# A helical minibinder against a bacterial YdhG-like protein

The surface covered by the binder, on a bacterial YdhG-like domain-containing protein, ran from a short helical patch across several strands to the surrounding loops. It offered aromatic and other nonpolar side chains, interspersed with charged and polar ones. The binder was an 85-residue, three-helix miniprotein. Every structure and every effect on binding described here was computed, not measured.

Target sequence: MEAFDDIHARLRAVMLDNAPGQVVGKDEAGDLVVRTAAVDPKTGQPGWFGTVTIKKSYVAYHLMPLYTDAALSESVSPALAKRRQGKTCFNFKAVDEALFGELALLTRRAAGL

Starting binder: VNVAELKKKLDFLPYQLYLLMQVFPQDEEARRIWDQLSDLEQELSEVADTGDEESIKKIEKKIDKVAEELRKLSFRLAIEYFSSQ

This is the structural model for those sequences.
């Protein structure tokens, strides 16, 4: 748990710094939830944009626009893809400066920047 | 056990849940199931190439249980959606 606190802090900063127009929905120790600036017209609630969550043996970075933005999904590099699980998640057991830099760019693109 | 089929379920089930979460972003059961599916994606990736059939079968049972929980959640949320009109 403590070994992942640094990884989580780094990835939390990556998401927050690169999605400034999105809305923080939850920001607790080990669990960041960022919601969309857009709201659902029926509920009036922002949806989910991404999360950074400490798991048992890794830190998970989820980027929800990867479900619906095919160009964004296709832009994931081979190196970053090795950490990809499913469509939206990237899992890390250590700090990786190069891959975190790629995540920053991917997150800015997901946010429309 | 058919690993390719399990991978397809772990692509499909989280997407179904994501769509529900965009409408019901505060539903606690949806978040719990989302976390379970995320855990299962990683667990399957760790054993899929090992030939450990027993571990893969255990993961299959977990996926089936979560799929049933998602089906029940989907029914509840559909009722809530139409009741909110």
């Amino acid at each position: 748990m403590e070994a992942f606190d640094d990884i989580h802090a780094r990835l939390r900063a990556v998401m927050l710094d690169n999605a400034p127009g999105q809305v923080v929905g939850k920001d607790e120790a080990g669990d960041l939830v960022v919601r969309t600036a857009a709201v659902d017209p029926k509920t009036g609630q922002p949806g989910w944009f991404g999360t950074v969550t400490i798991k048992k043996s890794y830190v998970a970075y989820h980027l929800m626009p990867l479900y619906t933005d095919a160009a964004l999904s296709e832009s994931v590099s081979p190196a970053l893809a090795k950490r990809r699980q499913g469509k939206t998640c990237f899992n890390f057991k250590a700090v990786d400066e190069a891959l975190f830099g790629e995540l920053a760019l991917l997150t800015r693109r997901a946010a429309g920047l | 056990v058919n690993v390719a089929e399990l991978k397809k379920k772990l692509d499909f089930l989280p997407y179904q849940l994501y769509l529900l979460m965009q409408v019901f972003p505060q539903d606690e059961e949806a978040r719990r199931i989302w976390d379970q599916l995320s855990d299962l994606e990683q667990e399957l990736s760790e054993v899929a190439d090992t030939g450990d059939e027993e571990s893969i079968k255990k993961i299959e049972k977990k996926i089936d249980k979560v799929a049933e929980e998602l089906r029940k959640l989907s029914f509840r949320l559909a009722i809530e959606y139409f009741s909110s009109q």

Each trial changed the parent, meaning the best binder up to that point, and was compared with it.

## The first two helices and the target's aromatic residues

Trial 1, Tyr15Ser + Val23Ala + Gln85Asn, left predicted binding essentially unchanged. In the first helix, Tyr15 had rested against target Tyr67, whereas the serine hydrogen-bonded to target Lys87. Binder Pro14 and Trp34 picked up contacts with Tyr67, perhaps compensating for the missing ring. The other two positions had only grazed the target, and the starting design remained the parent.

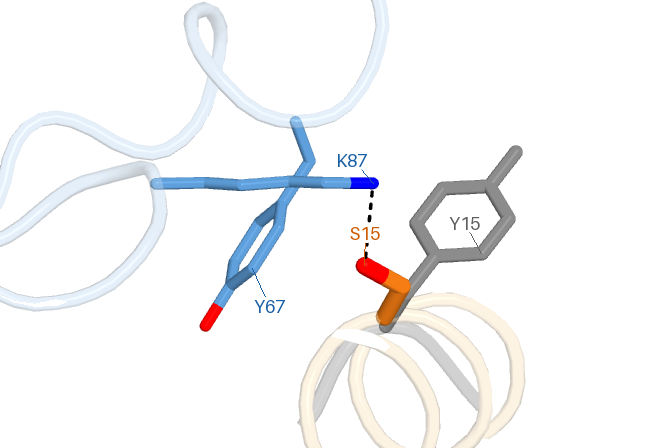
Tyr15Ser near target Tyr67 and Lys87, with the old side chain gray, the new one orange and target residues blue. Throughout, dashed lines are the polar contacts of just the one model drawn; some don't hold up in repeat predictions, and the text doesn't count them.

In trial 2, Tyr18Phe + Gln22Ala + Pro25Leu reduced predicted binding. Phe18 still lay against target Met64 and Tyr67 and also reached Trp48. Alanine, however, could not reproduce the hydrogen bond from Gln22 to the backbone of target Trp48. Leu25, in the loop after the first helix, lacked the backbone hydrogen bond that the proline had made to that same tryptophan. These polar losses were a plausible cause, although no change was tested alone.

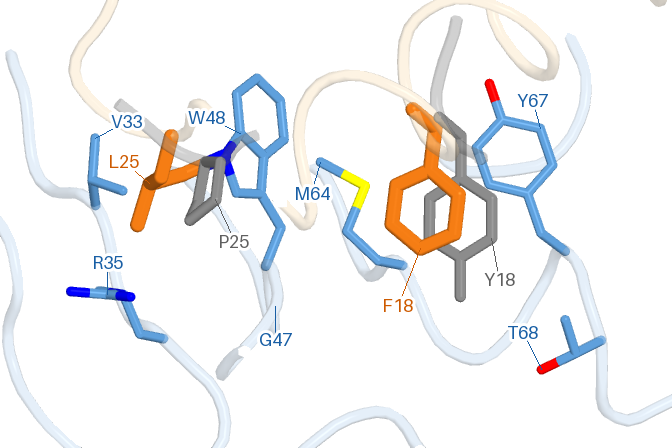
Pro25Leu and Tyr18Phe, with target residues including Arg35, Trp48, Met64 and Tyr67.

Trial 3 made Trp34His in the second helix, and predicted affinity stayed about level. The tryptophan had covered target His62 and Met64. The smaller, more polar histidine kept the Met64 contact and hydrogen-bonded to target Tyr67, apparently an even exchange in this parent. It was not carried forward.

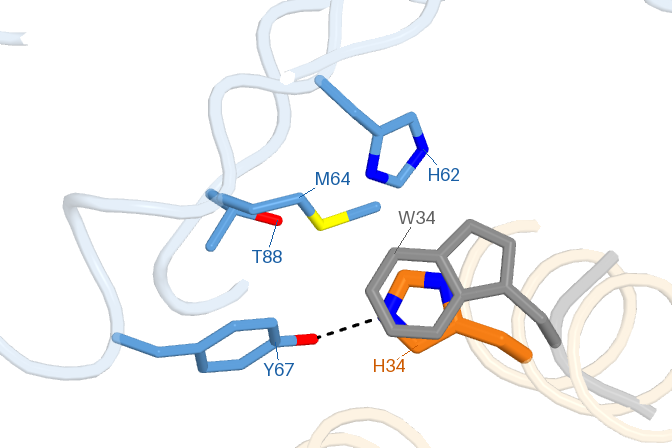
Trp34His beside target His62, Met64, Tyr67 and Thr88.

Tyr15Phe, in trial 4, made no appreciable difference to predicted binding and was not retained. Either ring lay against target Tyr67, suggesting that the binder's hydroxyl contributed little.

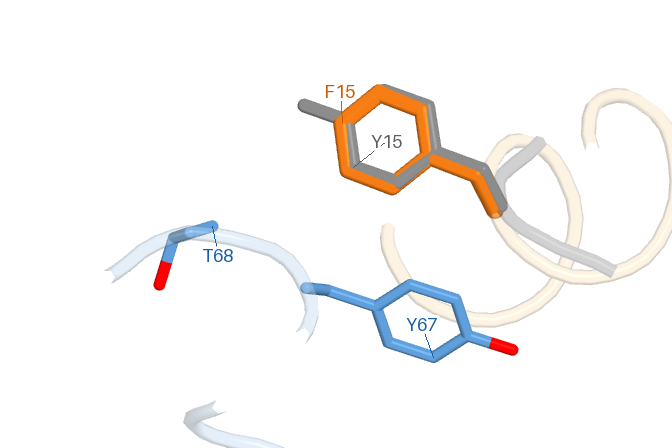
Tyr15Phe beside target Tyr67 and Thr68.

The design in trial 5, Gln22Phe + Glu41His + Ser84Asp, scored below the parent. Phe22 touched target Asp40 and Gly47, but its nonpolar ring could not hydrogen-bond to the Trp48 backbone. His41 stayed against target Gln85, while binder Ser45 lost its hydrogen bond to that residue. Asp84 made no lasting contact where the serine had brushed target Lys42. Either missing hydrogen bond might have contributed.

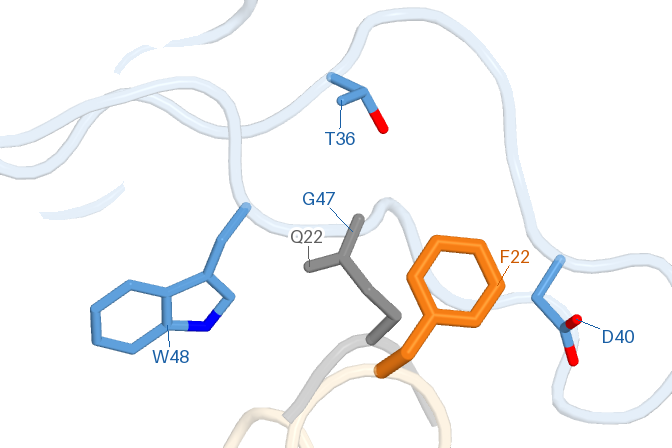
Gln22Phe among target Thr36, Asp40, Gly47 and Trp48.

With Gln22Trp + Pro25Trp + Ser45Asp, trial 6 gave a poorer predicted binder. Trp22 lay against target Thr36 and Gly47, and Trp25 spread over target Gly25, Val33, Arg35 and Trp48. Yet neither kept its predecessor's hydrogen bond to Trp48, and Asp45 gave up the serine's bond to target Gln85. The added aromatic surface seemed unable to make up for these losses.

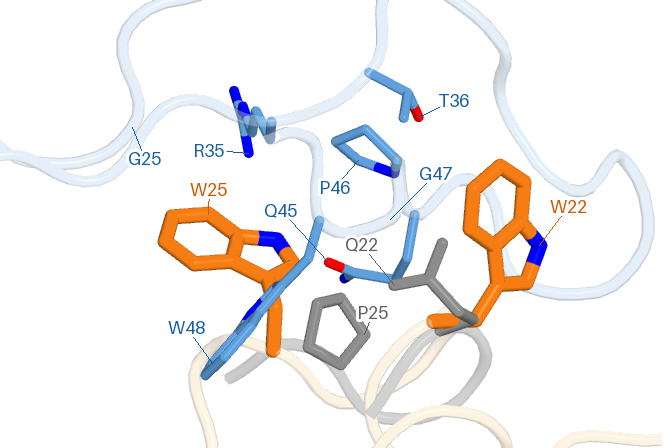
Pro25Trp and Gln22Trp, with target residues including Arg35, Thr36, Gly47 and Trp48.

## Acidic side chains near the target's lysines

Trial 7 put Gln85Asp at the binder's C-terminus, with predicted binding unchanged. Like the glutamine, the aspartate only skimmed target Lys42. Opposite charges can attract, but a chain end was probably too mobile to hold a useful pairing.

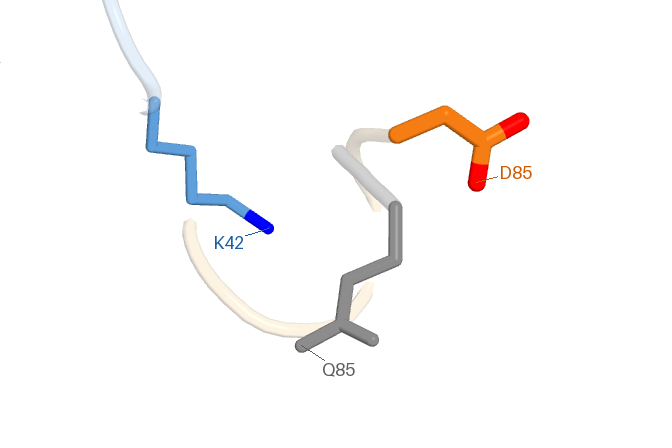
Gln85Asp near target Lys42.

Predicted affinity decreased with Glu46Lys in trial 8. The glutamate, in the second helix, had been in marginal contact with target Lys93, and the new lysine found no steady partner. Binder Ser45 also lost its hydrogen bond to target Gln85, although binder Glu41 gained a backbone bond to it. Placing a positive charge near a target lysine may have disturbed this edge of the interface.

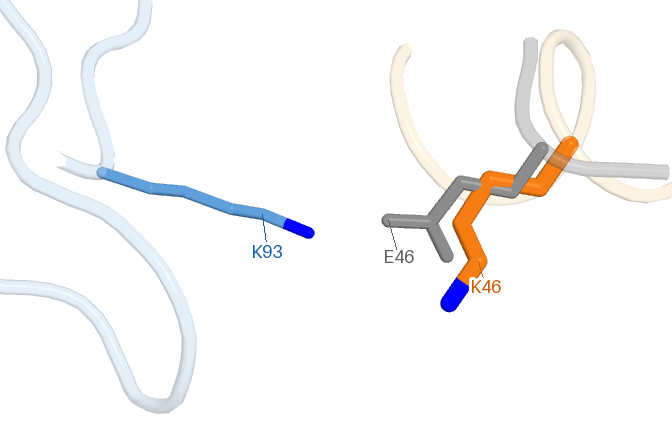
Glu46Lys near target Lys93.

Glu46Asp, in trial 9, scored on a par with the parent. The shorter acid also lost touch with target Lys93, so that contact itself appeared dispensable. Read together, the two trials suggested that charge mattered more than reach at this position. The starting design was still the parent.

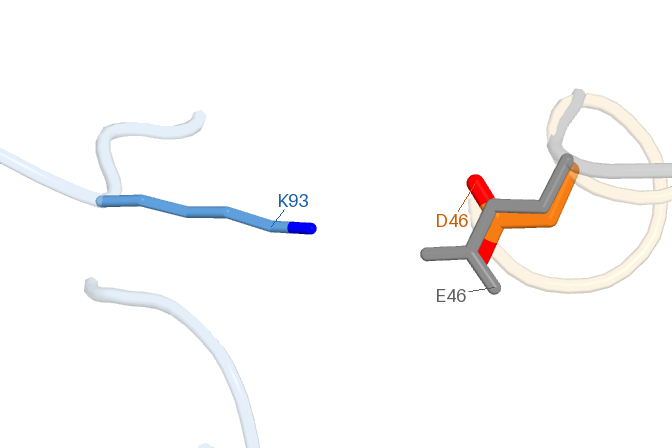
Glu46Asp near target Lys93.

## Around target Trp48 and the Lys42 loop

Trial 10 introduced Met21Leu in the first helix, and predicted binding improved. Both side chains sat against target Trp48. With leucine, however, binder Trp34 also met Trp48, and binder Asp35 added a backbone hydrogen bond to target Lys55. The branched, less flexible leucine may have helped both helices settle around the target's indole ring. This design became the parent.

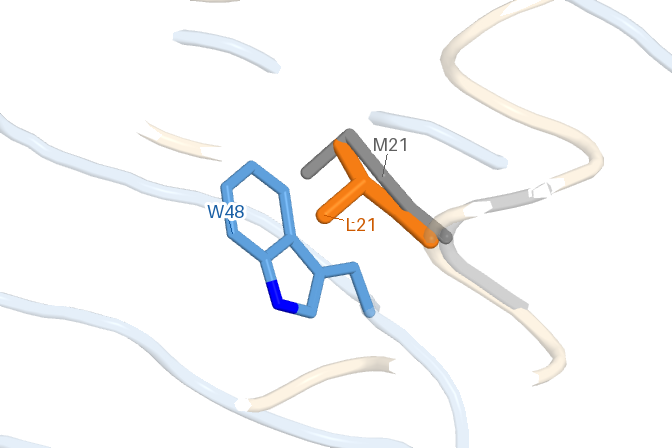
Met21Leu against target Trp48.

Ser84Leu, near the end of the third helix, increased predicted affinity in trial 11. The serine had no persistent contact in this parent, whereas leucine reached target Lys42. A lysine has a long hydrocarbon stem beneath its charged tip, which probably gave the leucine a suitable nonpolar surface. The change was carried forward alongside Leu21.

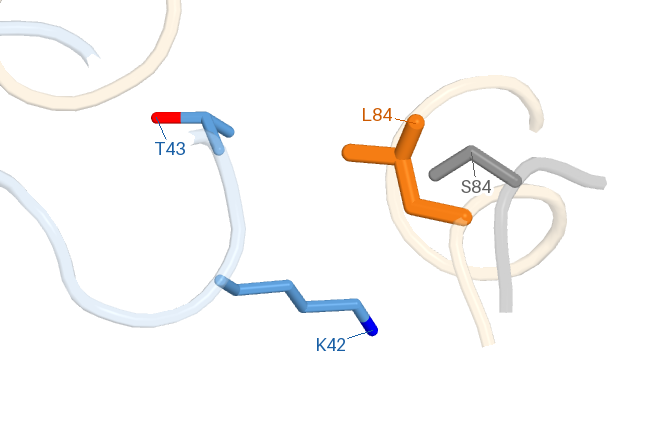
Ser84Leu beside target Lys42 and Thr43.

Trial 12 repeated Tyr15Phe on the new parent and left predicted binding much as it was. The ring again stayed against target Tyr67 without needing a hydroxyl, and the parent kept its tyrosine.

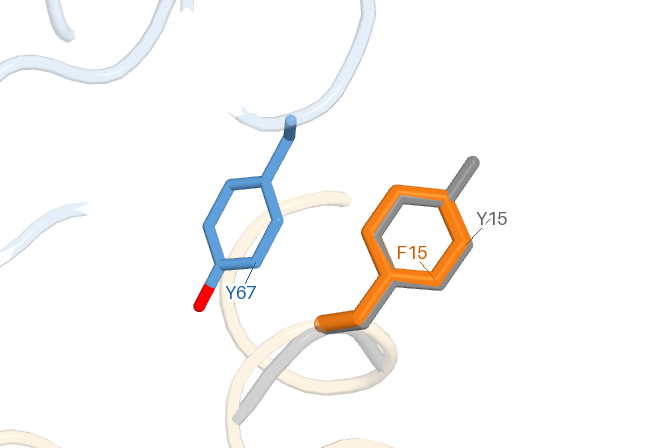
Tyr15Phe against target Tyr67.

For Pro14Ser + Leu21Met + Val23Lys, in trial 13, predicted affinity was about the same as the parent's. Ser14, like the proline, only brushed target Tyr67. Met21 still touched target Trp48, but the backbone hydrogen bond between binder Asp35 and target Lys55 disappeared. Where Val23 had skirted the target's loop, Lys23 made a backbone hydrogen bond to Thr43, which binder Tyr81 now also contacted. A gain there might have offset the return to methionine, but the trial could not separate them. None of the changes was kept.

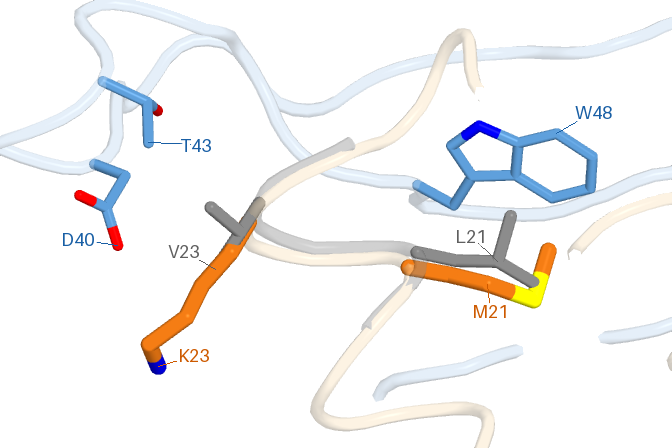
Val23Lys and Leu21Met, with target Asp40, Thr43 and Trp48.

## The central aromatic surface and its rim

Trial 14 returned to Trp34His, and predicted binding was sharply reduced. In this parent the tryptophan spanned target Trp48, His62, Met64 and Tyr67. Histidine touched Trp48 and hydrogen-bonded to Tyr67, but left His62 and Met64. Binder Pro25 also lost its backbone hydrogen bond to Trp48, and binder Asp35 lost both its salt bridge and its backbone bond to target Lys55. The large indole had apparently become more important since trial 3, as the interface closed around it.

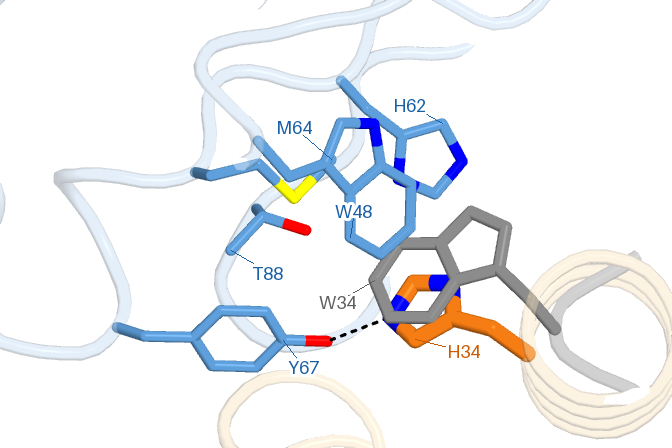
Trp34His among target Trp48, His62, Met64, Tyr67 and Thr88.

Trial 15 combined Tyr15Phe + Val23Lys + Val66Ala and produced a better predicted binder. Phe15 kept the contact with target Tyr67, and position 66, in the third helix, had no steady target contact before or after. Lys23 lay against target Asp40, a complementary charge, and made a backbone hydrogen bond to Thr43. Binder Phe24 gained contact with Thr43, while binder Tyr81 met Asp40 and hydrogen-bonded to it.

Since Tyr15Phe alone had been neutral, the tighter fit around this loop made Lys23 a plausible contributor. It was never tested alone, however, and an indirect effect of Ala66 remained possible. All three changes passed into the new parent.

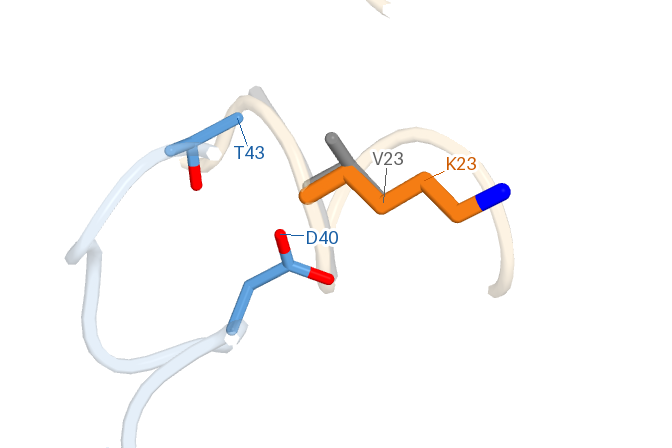
Val23Lys beside target Asp40 and Thr43.

On that parent, Trp34His scored far below the tryptophan version in trial 16. Histidine hydrogen-bonded to target Tyr67 but preserved none of the indole's packing across Trp48, His62, Met64 and Tyr67. The salt bridge from binder Asp35 to target Lys55 broke again, and binder Lys23 came away from target Asp40. These wider losses suggested that Trp34 helped seat the whole binder, and it stayed in place.

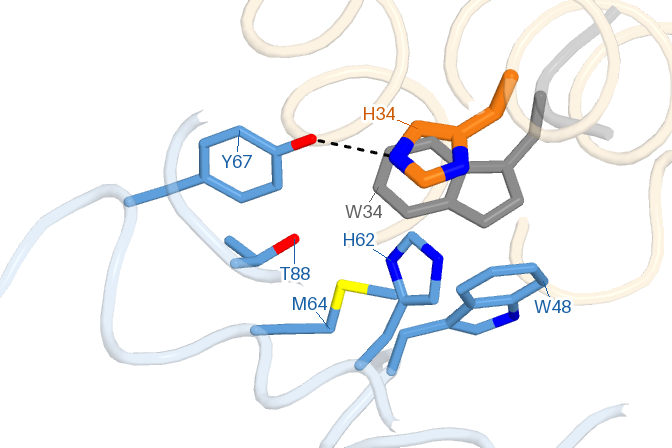
Trp34His with target Trp48, His62, Met64, Tyr67 and Thr88.

Leu84Tyr, in trial 17, brought no clear change in predicted affinity. Both residues lay against target Lys42 and Thr43, although with tyrosine the backbone hydrogen bond from binder Tyr81 to Lys42 was lost. The site seemed to accept either an aliphatic or an aromatic side chain, and leucine was retained.

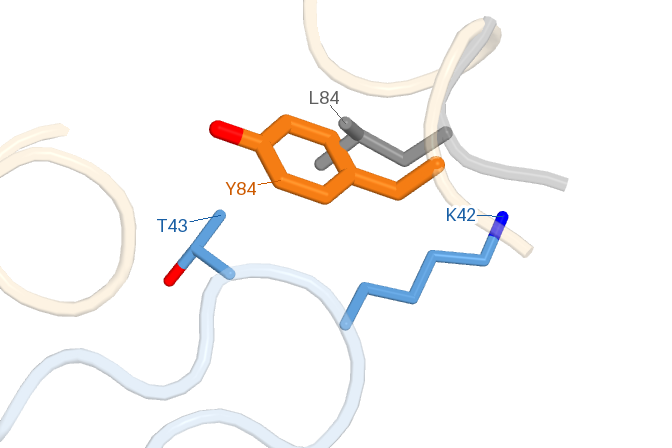
Leu84Tyr beside target Lys42 and Thr43.

## What the target wants from a binder

The best design came from trial 15 and carried Tyr15Phe + Met21Leu + Val23Lys + Val66Ala + Ser84Leu. Its predicted binding was greatly improved over the start, and its interface was modelled with confidence.

Final binder: VNVAELKKKLDFLPFQLYLLLQKFPQDEEARRIWDQLSDLEQELSEVADTGDEESIKKIEKKIDKAAEELRKLSFRLAIEYFSLQ

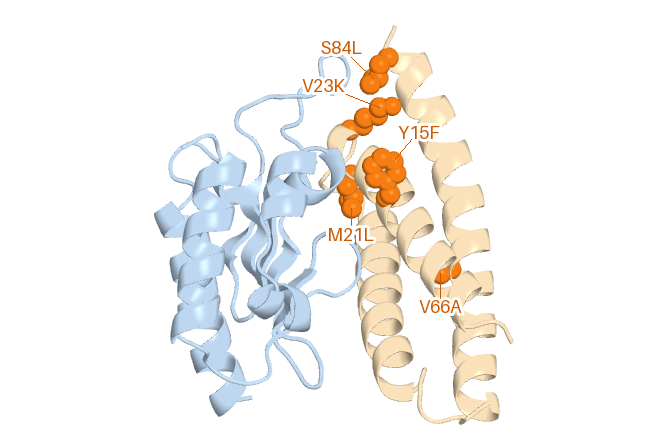
The final complex, with the target pale blue, the binder pale orange and the side chains that differ from the start as orange spheres.

At the center, the predictions favored nonpolar packing over target Trp48, His62, Met64 and Tyr67. That meant leucine at binder position 21 and, with it, tryptophan at 34. Binder Tyr18 also lay over Met64 and Tyr67, while position 15 accepted tyrosine or phenylalanine equally.

Along the target's Asp40 to Thr43 loop, they favored a sizeable hydrophobic side chain at binder position 84, either leucine or tyrosine, next to Tyr81. Lysine at 23 suited this loop too, though its own contribution was uncertain.

The favored designs also kept a polar framework. Binder Gln22 and Pro25 hydrogen-bonded to target Trp48, and binder Ser45 to target Gln85. Binder Asp35 and Asp39 paired with target Lys55, and binder Arg31 with target Asp31, although these three residues were never varied.

The predictions argued against histidine at 34 once the center was closely packed, and against lysine in place of an acid at 46. More tentatively, since those changes always came in combination, they argued against trading the hydrogen bonds at 22 and 25 for nonpolar contact, however large the replacement.